An antibody approaching this site had a mixed surface to deal with: a beta sheet and a short loop where acidic and basic side chains sat among hydrophobic ones and exposed backbone. The chemical problem was to cover the greasy parts without leaving polar groups unpaired or crowding like charges together.

The target was a DUF4258 domain-containing protein from Phycisphaerae, possibly just one domain of it: MNTNATRAHSTIRRCIEAERFRLSEHFAKRMDDRGLFWADVLAAIDAPTRFEPDGFDAASRARWIVEGPCADGAPIGIVCAIGRDDAGELTVFVTLYWER

The starting antibody Fv was: VH: EVQLVESGPALVKPTQTLTLTCSFSGFSLSTDGVGVSWIRQPPGKALEWLALINYEDGKDYITYSSSLKTRLTISKDTSKSQVVLTMTNMDPVDTATYYCARTDLGTPGAGNLFDLWGRGTLVTVSS VL: QPVLTQPPSASGTPGQRVTISCSGSSSNIDYLPVSWYQQVPGTAPKLLIYGNSKRASGVPDRFSGSKSATSASLAISGLQSEDEADYYCAAFYSEGELSAVFGGGTKLTVL

A model of the two together, with the target as the first chain:
Amino acid sequence: MNTNATRAHSTIRRCIEAERFRLSEHFAKRMDDRGLFWADVLAAIDAPTRFEPDGFDAASRARWIVEGPCADGAPIGIVCAIGRDDAGELTVFVTLYWER
Amino acid sequence: EVQLVESGPALVKPTQTLTLTCSFSGFSLSTDGVGVSWIRQPPGKALEWLALINYEDGKDYITYSSSLKTRLTISKDTSKSQVVLTMTNMDPVDTATYYCARTDLGTPGAGNLFDLWGRGTLVTVSS
Amino acid sequence: QPVLTQPPSASGTPGQRVTISCSGSSSNIDYLPVSWYQQVPGTAPKLLIYGNSKRASGVPDRFSGSKSATSASLAISGLQSEDEADYYCAAFYSEGELSAVFGGGTKLTVL
């Protein structure tokens, strides 16, 4: 990963550890529809096979694509947005998909 | 079927306020990650982005070009499927073709882009 | 506030491959996906390439895009007379609010 990707990955992990994150309604629905649990999301984020910038959302938060294996090893893709509020950095989990 | 069409005056005198309307069909500005931008192009010159109005998660987001922000106002009327740009204190250097374009912020892996453009409307600023 | 720099002109003969560069100031383009637009004289711009390298619907596969840390590139292989147009790169960026910027444009002449 390049320097920007390494910083973004570290920020996402810090946000998770500090419980400074939010799941969009769409993301939660996608998890339910696909039988995925939070542990699957964490597994992919801990060992990404791909981590790339994806522009910005309407709120000017930087978007990132994270691809990696879920807990059982199947590849998934995750779209995250990194933003800030008054308390600091915040990660929004926007959507997920099956990687192929 | 998806269209954007610009309308407004062809001729404006210096100091007057320009009002341009982008009438669109085939999409909604109440869809997450969908927006409309205004972009202008002086004759024979480069494209210049002016303003953007986007929608996400129940909220509108508006941004203006930093050099022109004191002169610009963008708004939408969702019931009429229109976006309106107002630019105050027009000057001959503002003579340009003005375009509206749909802005896509919501497609994973696509980044951000202007995926559909109106045909443009020429505005001449002259005494 | 990124600046996107393009050569003002490019040329080629039918069948050749030409490339058009889009250079960002310093390394600010590194994490900004680039899109490319074609403008045939007298018409509106249309989307060619988005996300650095993805072709828009209906765009021939002889158009391709690529991106490095400081530069993006549009390549046109098998050059045809109808490719004569102006080409613009663009990027969105944030300085607290989401904004966009275009390159200065490149006039492509097919000889």
């Amino acid at each position: 990963m390049n320097t920007n990707a390494t910083r973004a990955h570290s920020t996402i992990r810090r946000c998770i550890e500090a419980e400074r994150f939010r799941l969009s309604e769409h993301f939660a629905k996608r998890m339910d529809d696909r039988g995925l649990f939070w542990a699957d999301v964490l597994a992919a984020i801990d060992a990404p096979t791909r981590f790339e910038p994806d522009g910005f959302d309407a709120a000017s938060r930087a978007r990132w694509i994270v691809e990696g294996p879920c807990a059982d090893g199947a590849p998934i893709g995750i779209v995250c947005a990194i933003g800030r509020d008054d308390a600091g950095e915040l990660t929004v989990f926007v959507t997920l998909y099956w990687e192929r | 079927e998806v269209q954007l069409v610009e309308s407004g005056p062809a001729l404006v005198k210096p100091t007057q306020t320009l009002t341009l309307t982008c009438s669109f069909s085939g999409f909604s500005l109440s869809t997450d990650g969908v927006g409309v931008s205004w972009i202008r192009q002086p004759p024979g010159k480069a494209l210049e982005w002016l303003a953007l109005i986007n929608y996400e998660d129940g909220k509108d987001y508006i941004t203006y070009s930093s050099s022109l922000k004191t002169r610009l106002t963008i708004s939408k009327d969702t019931s009429k499927s229109q976006v309106v740009l107002t630019m105050t204190n027009m000057d001959p250097v503002d003579t340009a073709t003005y375009y509206c374009a749909r802005t896509d912020l919501g497609t994973p892996g696509a980044g951000n882009l202007f995926d559909l453009w109106g045909r443009g409307t020429l505005v001449t600023v002259s005494s | 506030q990124p600046v996107l720099t393009q050569p003002p002109s490019a040329s080629g003969t039918p069948g050749q491959r030409v490339t058009i560069s889009c250079s960002g100031s310093s390394s600010n383009i590194d994490y900004l996906p680039v899109s490319w637009y074609q403008q045939v004289p007298g018409t509106a711009p249309k989307l060619l390439i988005y996300g650095n390298s993805k072709r828009a619907s209906g765009v021939p596969d002889r158009f391709s895009g690529s991106k490095s840390a400081t530069s993006a590139s549009l390549a046109i292989s098998g050059l045809q007379s109808e490719d004569e147009a102006d080409y613009y790169c663009a990027a969105f960026y944030s300085e607290g609010e989401l904004s966009a910027v275009f390159g200065g444009g490149t006039k492509l002449t097919v000889l």

Plausible as they may look, all the structures and binding effects here were computed, not measured. Numbering runs sequentially along each chain rather than following an antibody scheme. Antibody residues carry a VH or VL label, and unlabelled residues are the target's. Each design was compared with its parent, the best sequence up to that point.

At the start, CDR-H3 lay against the strands around Asp54 and Arg63, and CDR-H2 met the Ala58–Ala59 loop. The VL loops covered Phe56 and reached toward the target's N-terminus.

## Design 1: VL D30S

The D30S mutation was predicted to spare affinity for the target. In CDR-L1, VL Asp30 had hydrogen-bonded to Asn2 and Asn4, whereas the shorter serine only grazed Asn4. Those bonds apparently contributed little, perhaps because water could replace them. The parent was kept.

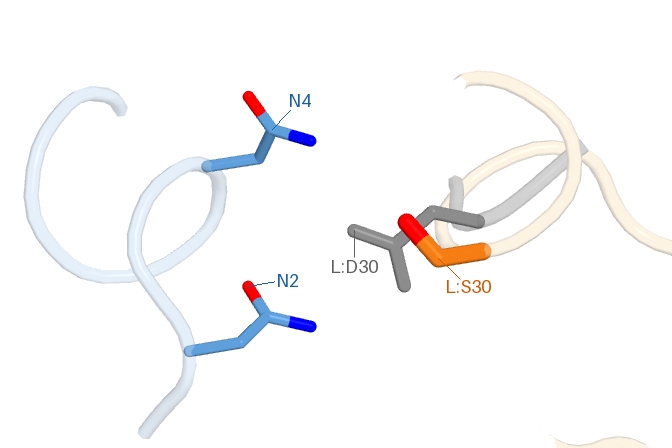
VL D30S near Asn2 and Asn4, with the old side chain gray, the new one orange and target residues blue. Throughout, dashed lines are the polar contacts of just the one model drawn; the description keeps to bonds found in a majority of the models.

## Design 2: VH Y61M

Carrying Y61M, the binder underperformed the parent in predicted binding. VH Tyr61 in CDR-H2 had packed against Ala58 and Ala59, which methionine hardly reached. Hydrogen bonds from VH Glu56 to the Ala58 backbone and from VL Ser94 to Ser60 also disappeared. A flexible, unbranched chain may have supported this loop poorly, and tyrosine stayed.

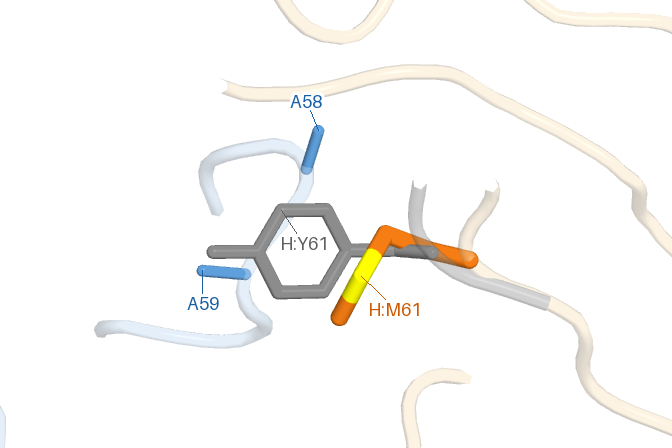
VH Y61M beside Ala58 and Ala59.

## Design 3: VL Y31F

My read on the prediction for Y31F: probably no real difference. VL Tyr31 in CDR-L1 had rested on Asn4 and Pro53, and phenylalanine retained only the Pro53 contact. Aromatic rings pack well against proline, so the hydroxyl looked dispensable. The parent was unchanged.

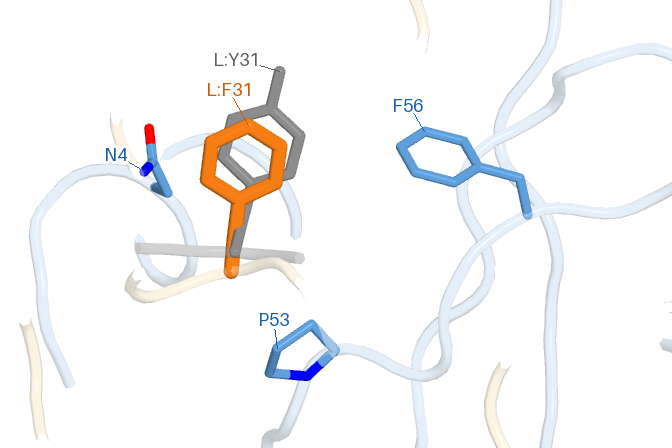
VL Y31F with Asn4, Pro53 and Phe56.

## Design 4: VL G96P

For the G96P variant, computed affinity held steady. Glycine and proline alike just brushed Ser60 from CDR-L3. VH Leu105 lost its packing on Ala58 and VL Ser94 its bond to Ser60, with no evident cost. The loop seemed to tolerate a stiffer backbone, but proline was not adopted.

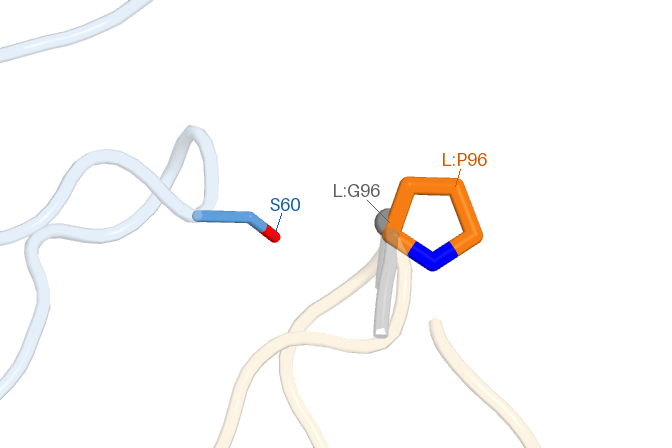
VL G96P next to Ser60.

## Design 5: VH E56Y

E56Y was predicted to be detrimental to binding relative to the parent. VH Glu56 in CDR-H2 sat near the like-charged Asp57, but it also packed on Ala58 and hydrogen-bonded to that residue's backbone. Tyrosine removed the charge conflict and kept only the packing, while the bonds from VL Asp30 to Asn2 and VL Ser94 to Ser60 went too. The glutamate's polar contribution probably outweighed the repulsion, and it stayed.

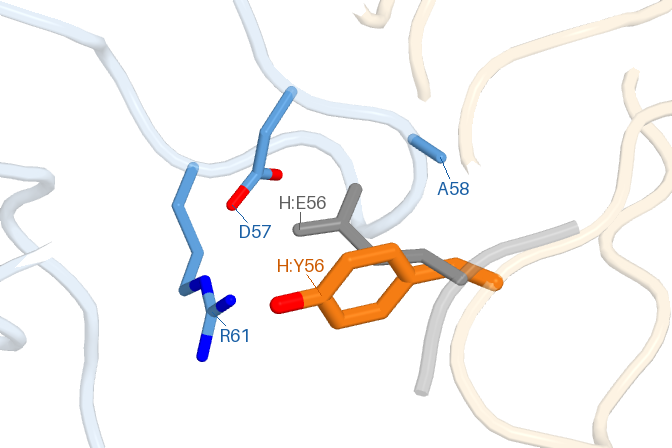
VH E56Y with Asp57, Ala58 and Arg61.

## Design 6: VL P33S

The P33S mutation left modelled affinity about where it was. VL Pro33 in CDR-L1 had packed on Asp54 and Gly55, while serine only skimmed Pro53 through Gly55. VL Asp30 gained packing on Asn4 and VL Tyr31 on Trp64, possibly compensating, although the contacts of VH Leu105 with Ala58 and VL Ser94 with Ser60 lapsed. Proline was retained.

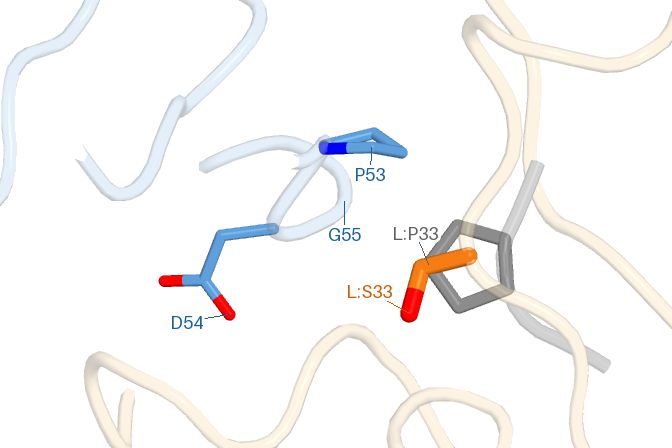
VL P33S against Pro53, Asp54 and Gly55.

## Design 7: VL Y93S

With Y93S, the binder matched the parent in predicted binding. VL Tyr93 in CDR-L3 had made only glancing contact with Phe56, as did serine, so the ring had little interface to give up. VL Phe92 picked up Phe56 and VH Leu105 picked up Asp57, while VL Ser94 again let go of Ser60. The parent stood.

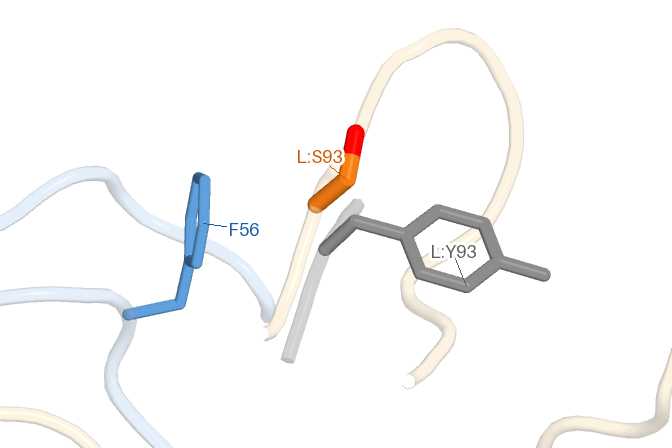
VL Y93S near Phe56.

## Design 8: VH L105I

I read L105I as probably no real change in computed affinity. At this CDR-H3 position, both isomers packed on Ala58 and hydrogen-bonded to Arg63 through the main chain, an interaction that need not depend on side-chain branching. VL Gly96 gained a backbone bond to Ser60, and VL Asp30 lost its bond to Asn2. Leucine stayed.

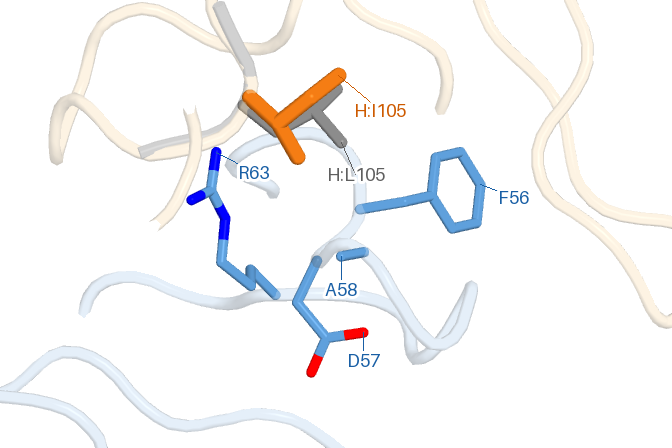
VH L105I with Phe56, Asp57, Ala58 and Arg63.

## Design 9: VH G111D

For the G111D variant, predicted affinity declined sharply. The backbone of VH Gly111 in CDR-H3 had hydrogen-bonded to Asp54 and Arg63. Aspartate lost those bonds and put a negative charge beside Asp54, which also lost its contacts with VH Ala110 and VL Pro33. A new backbone bond from VH Gly106 to Arg63 and packing of VH Leu105 on Asp57 did not make up for it. Repulsion and added bulk could both have been responsible, and glycine was kept.

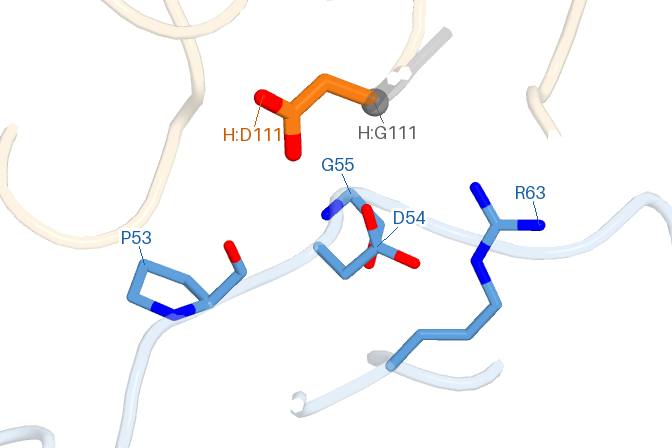
VH G111D with Pro53, Asp54, Gly55 and Arg63.

## Design 10: VH N54T

N54T was expected to benefit binding relative to the parent. Both asparagine and threonine packed on Ala58 from CDR-H2, so the contacts did not explain the gain. Threonine's methyl group may simply have suited the alanine better than an amide did. This design became the parent.

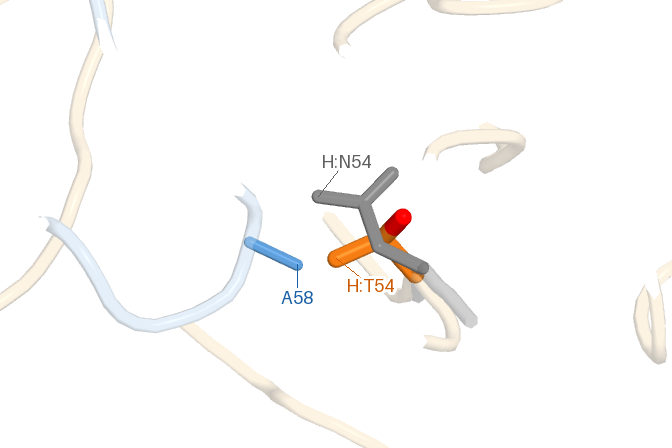
VH N54T beside Ala58.

## Design 11: VL L98M

The L98M mutation had little effect on predicted affinity. VL Leu98 in CDR-L3 packed on Phe56 and Ser60, and methionine did likewise while adding a backbone bond to Ser60. Meanwhile, VL Ser94 lost its bond to Ser60 and VL Tyr31 slipped off Pro53. Either hydrophobic chain seemed adequate, and leucine remained.

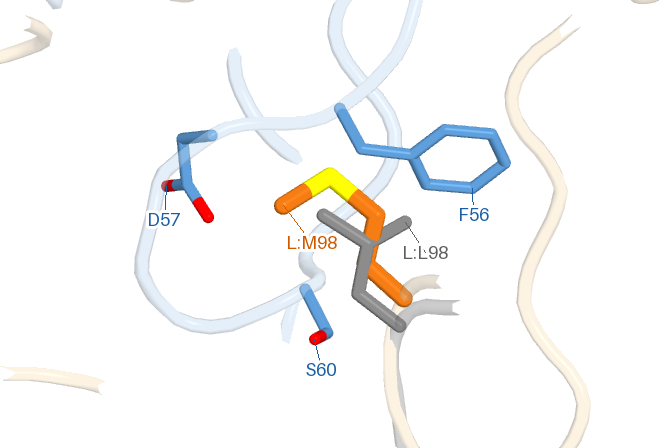
VL L98M with Phe56, Asp57 and Ser60.

## Design 12: VH G109L

Carrying G109L, the binder outperformed the parent in modelled binding. VH Gly109 in CDR-H3 had offered just a backbone hydrogen bond to Asp54. Leucine preserved it and packed onto Ile65, Val79 and Tyr97, a hydrophobic patch on the sheet. Burying that patch was the likeliest source of the gain.

VH Glu56 also formed a salt bridge with Arg61 and VH Thr107 a backbone bond to Arg63, while VL Asp30 lost its bond to Asn4. G109L joined N54T in the parent.

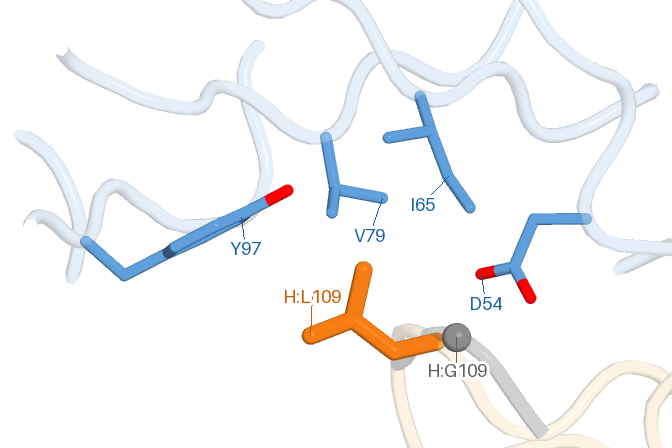
VH G109L with Asp54, Ile65, Val79 and Tyr97.

## Design 13: VH N112V

My read on N112V: probably a large loss in predicted affinity. VH Asn112 in CDR-H3 had packed on Gly55 and Phe56 and hydrogen-bonded to the Phe56 backbone. The valine variant gave no reliable binding arrangement, so its contacts could not be interpreted. Valine lacks both the polar group and the shape of asparagine, and either might have mattered. Asparagine stayed.

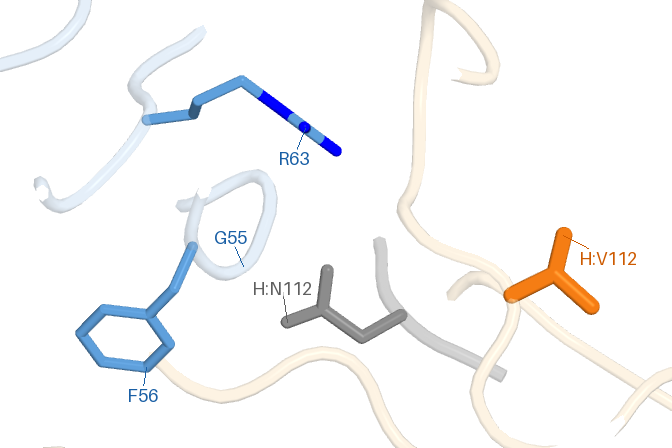
VH N112V laid onto the parent's pose, with Gly55, Phe56 and Arg63.

## Design 14: VL L98M

For L98M, now on the parent containing G109L, computed affinity held steady. VL Leu98 already packed on Phe56 and made a backbone bond to Ser60, and methionine added packing on Ser60. VL Phe92 gained contact with Phe56 as VH Leu105 lost Ala58. The swap was thus neutral in both backgrounds and was again left out.

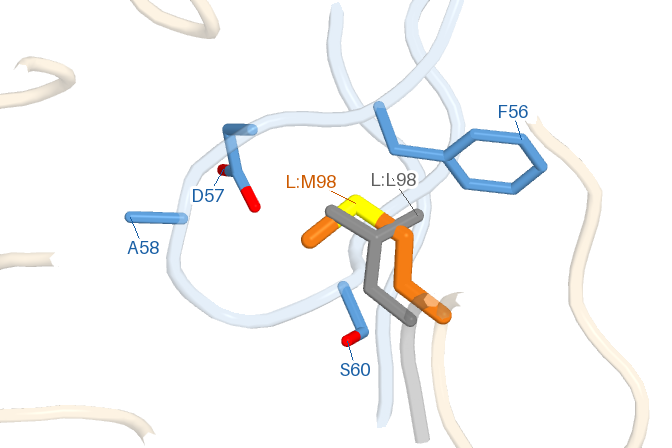
VL L98M with Phe56, Asp57, Ala58 and Ser60.

## Design 15: VH Y61I

Y61I was likely beneficial for binding, going by the prediction. Where VH Tyr61 had covered Ala58 and Ala59, isoleucine packed on Ala59 alone. However, VH Glu56 now reached Ala59, and VH Asp57 formed a salt bridge with Arg61.

A compact, beta-branched residue may have let CDR-H2 settle closer. That would fit methionine's poorer showing, although methionine was tried on an earlier parent. Y61I was carried forward.

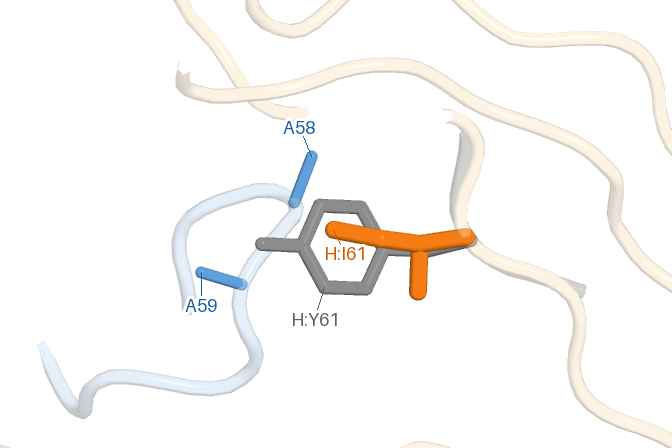
VH Y61I beside Ala58 and Ala59.

## Design 16: VL E97A

The E97A mutation was predicted to leave affinity essentially intact. VL Glu97 in CDR-L3 had only grazed Ser60, and alanine made no consistent contact with the target. The carboxylate apparently did little at the interface. The parent was retained.

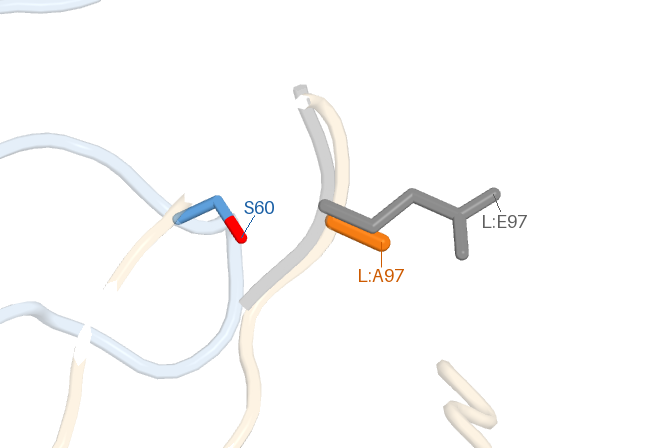
VL E97A near Ser60.

## Design 17: VH N112T

With N112T, the binder fell far short of the parent in predicted binding. Threonine kept the hydrogen bond to the Phe56 backbone but lost the packing of VH Asn112 on Gly55, so hydrogen bonding alone was not enough. Threonine and valine both branch at the beta carbon, which suggested that this spot needed asparagine's shape and reach. The mutation was dropped.

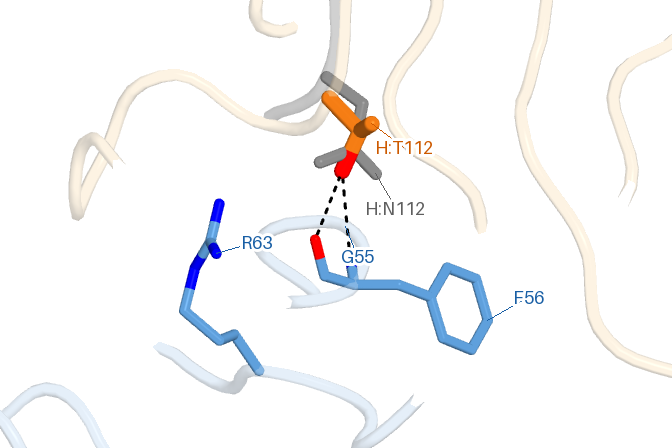
VH N112T with Gly55, Phe56 and Arg63.

## Design 18: VH I61V

I read I61V as probably no real difference in modelled affinity. VH Ile61 had packed on Ala59, whereas valine only brushed Ala58. Losing that packing cost little, consistent with compact branching mattering more here than direct contact. Isoleucine was kept.

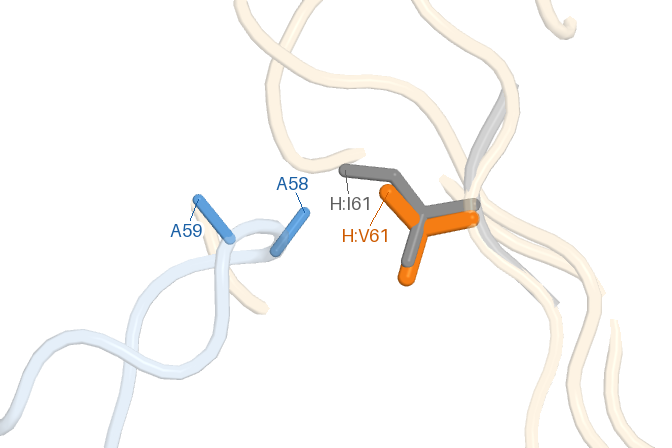
VH I61V beside Ala58 and Ala59.

## What the target wanted

The best overall was design 15, combining VH N54T, G109L and Y61I with an unchanged VL. It was predicted to bind far better than the starting antibody, with a confidently modelled interface.

Its sequence was: VH: EVQLVESGPALVKPTQTLTLTCSFSGFSLSTDGVGVSWIRQPPGKALEWLALITYEDGKDIITYSSSLKTRLTISKDTSKSQVVLTMTNMDPVDTATYYCARTDLGTPLAGNLFDLWGRGTLVTVSS VL: QPVLTQPPSASGTPGQRVTISCSGSSSNIDYLPVSWYQQVPGTAPKLLIYGNSKRASGVPDRFSGSKSATSASLAISGLQSEDEADYYCAAFYSEGELSAVFGGGTKLTVL

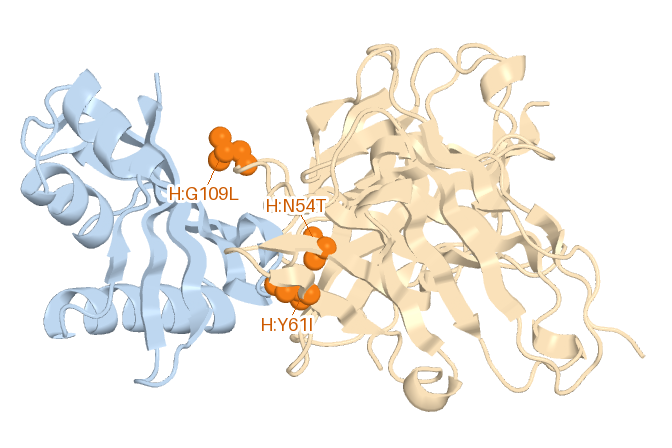
The final complex, with the target pale blue, the binder pale orange and the side chains that differ from the start as orange spheres.

The predictions favored an interface built around CDR-H3, with backbone hydrogen bonds from VH Leu109, Ala110 and Gly111 to Asp54, and from VH Leu105, Thr107 and Gly111 to Arg63. They favored a hydrophobic leucine at VH 109 over Ile65, Val79 and Tyr97, glycine at VH 111, and asparagine at VH 112 against Gly55 and the Phe56 backbone.

In CDR-H2, the models preferred threonine at VH 54 and isoleucine or valine at VH 61, facing the alanine loop. Acidic side chains complemented the nearby arginines, with VH Glu56 pairing with Arg61, and VH Asp57 with Arg22 and Arg61. VL supplied mostly nonpolar cover for Pro53 and Phe56 and tolerated every mutation tried, and its hydrogen bonds to Asn2, Asn4 and Ser60 appeared expendable.

Above all, the predictions argued against an aspartate at VH 111, next to the target's Asp54, and against beta-branched residues at VH 112. Tyrosine at VH 56 and methionine at VH 61 were also disfavored.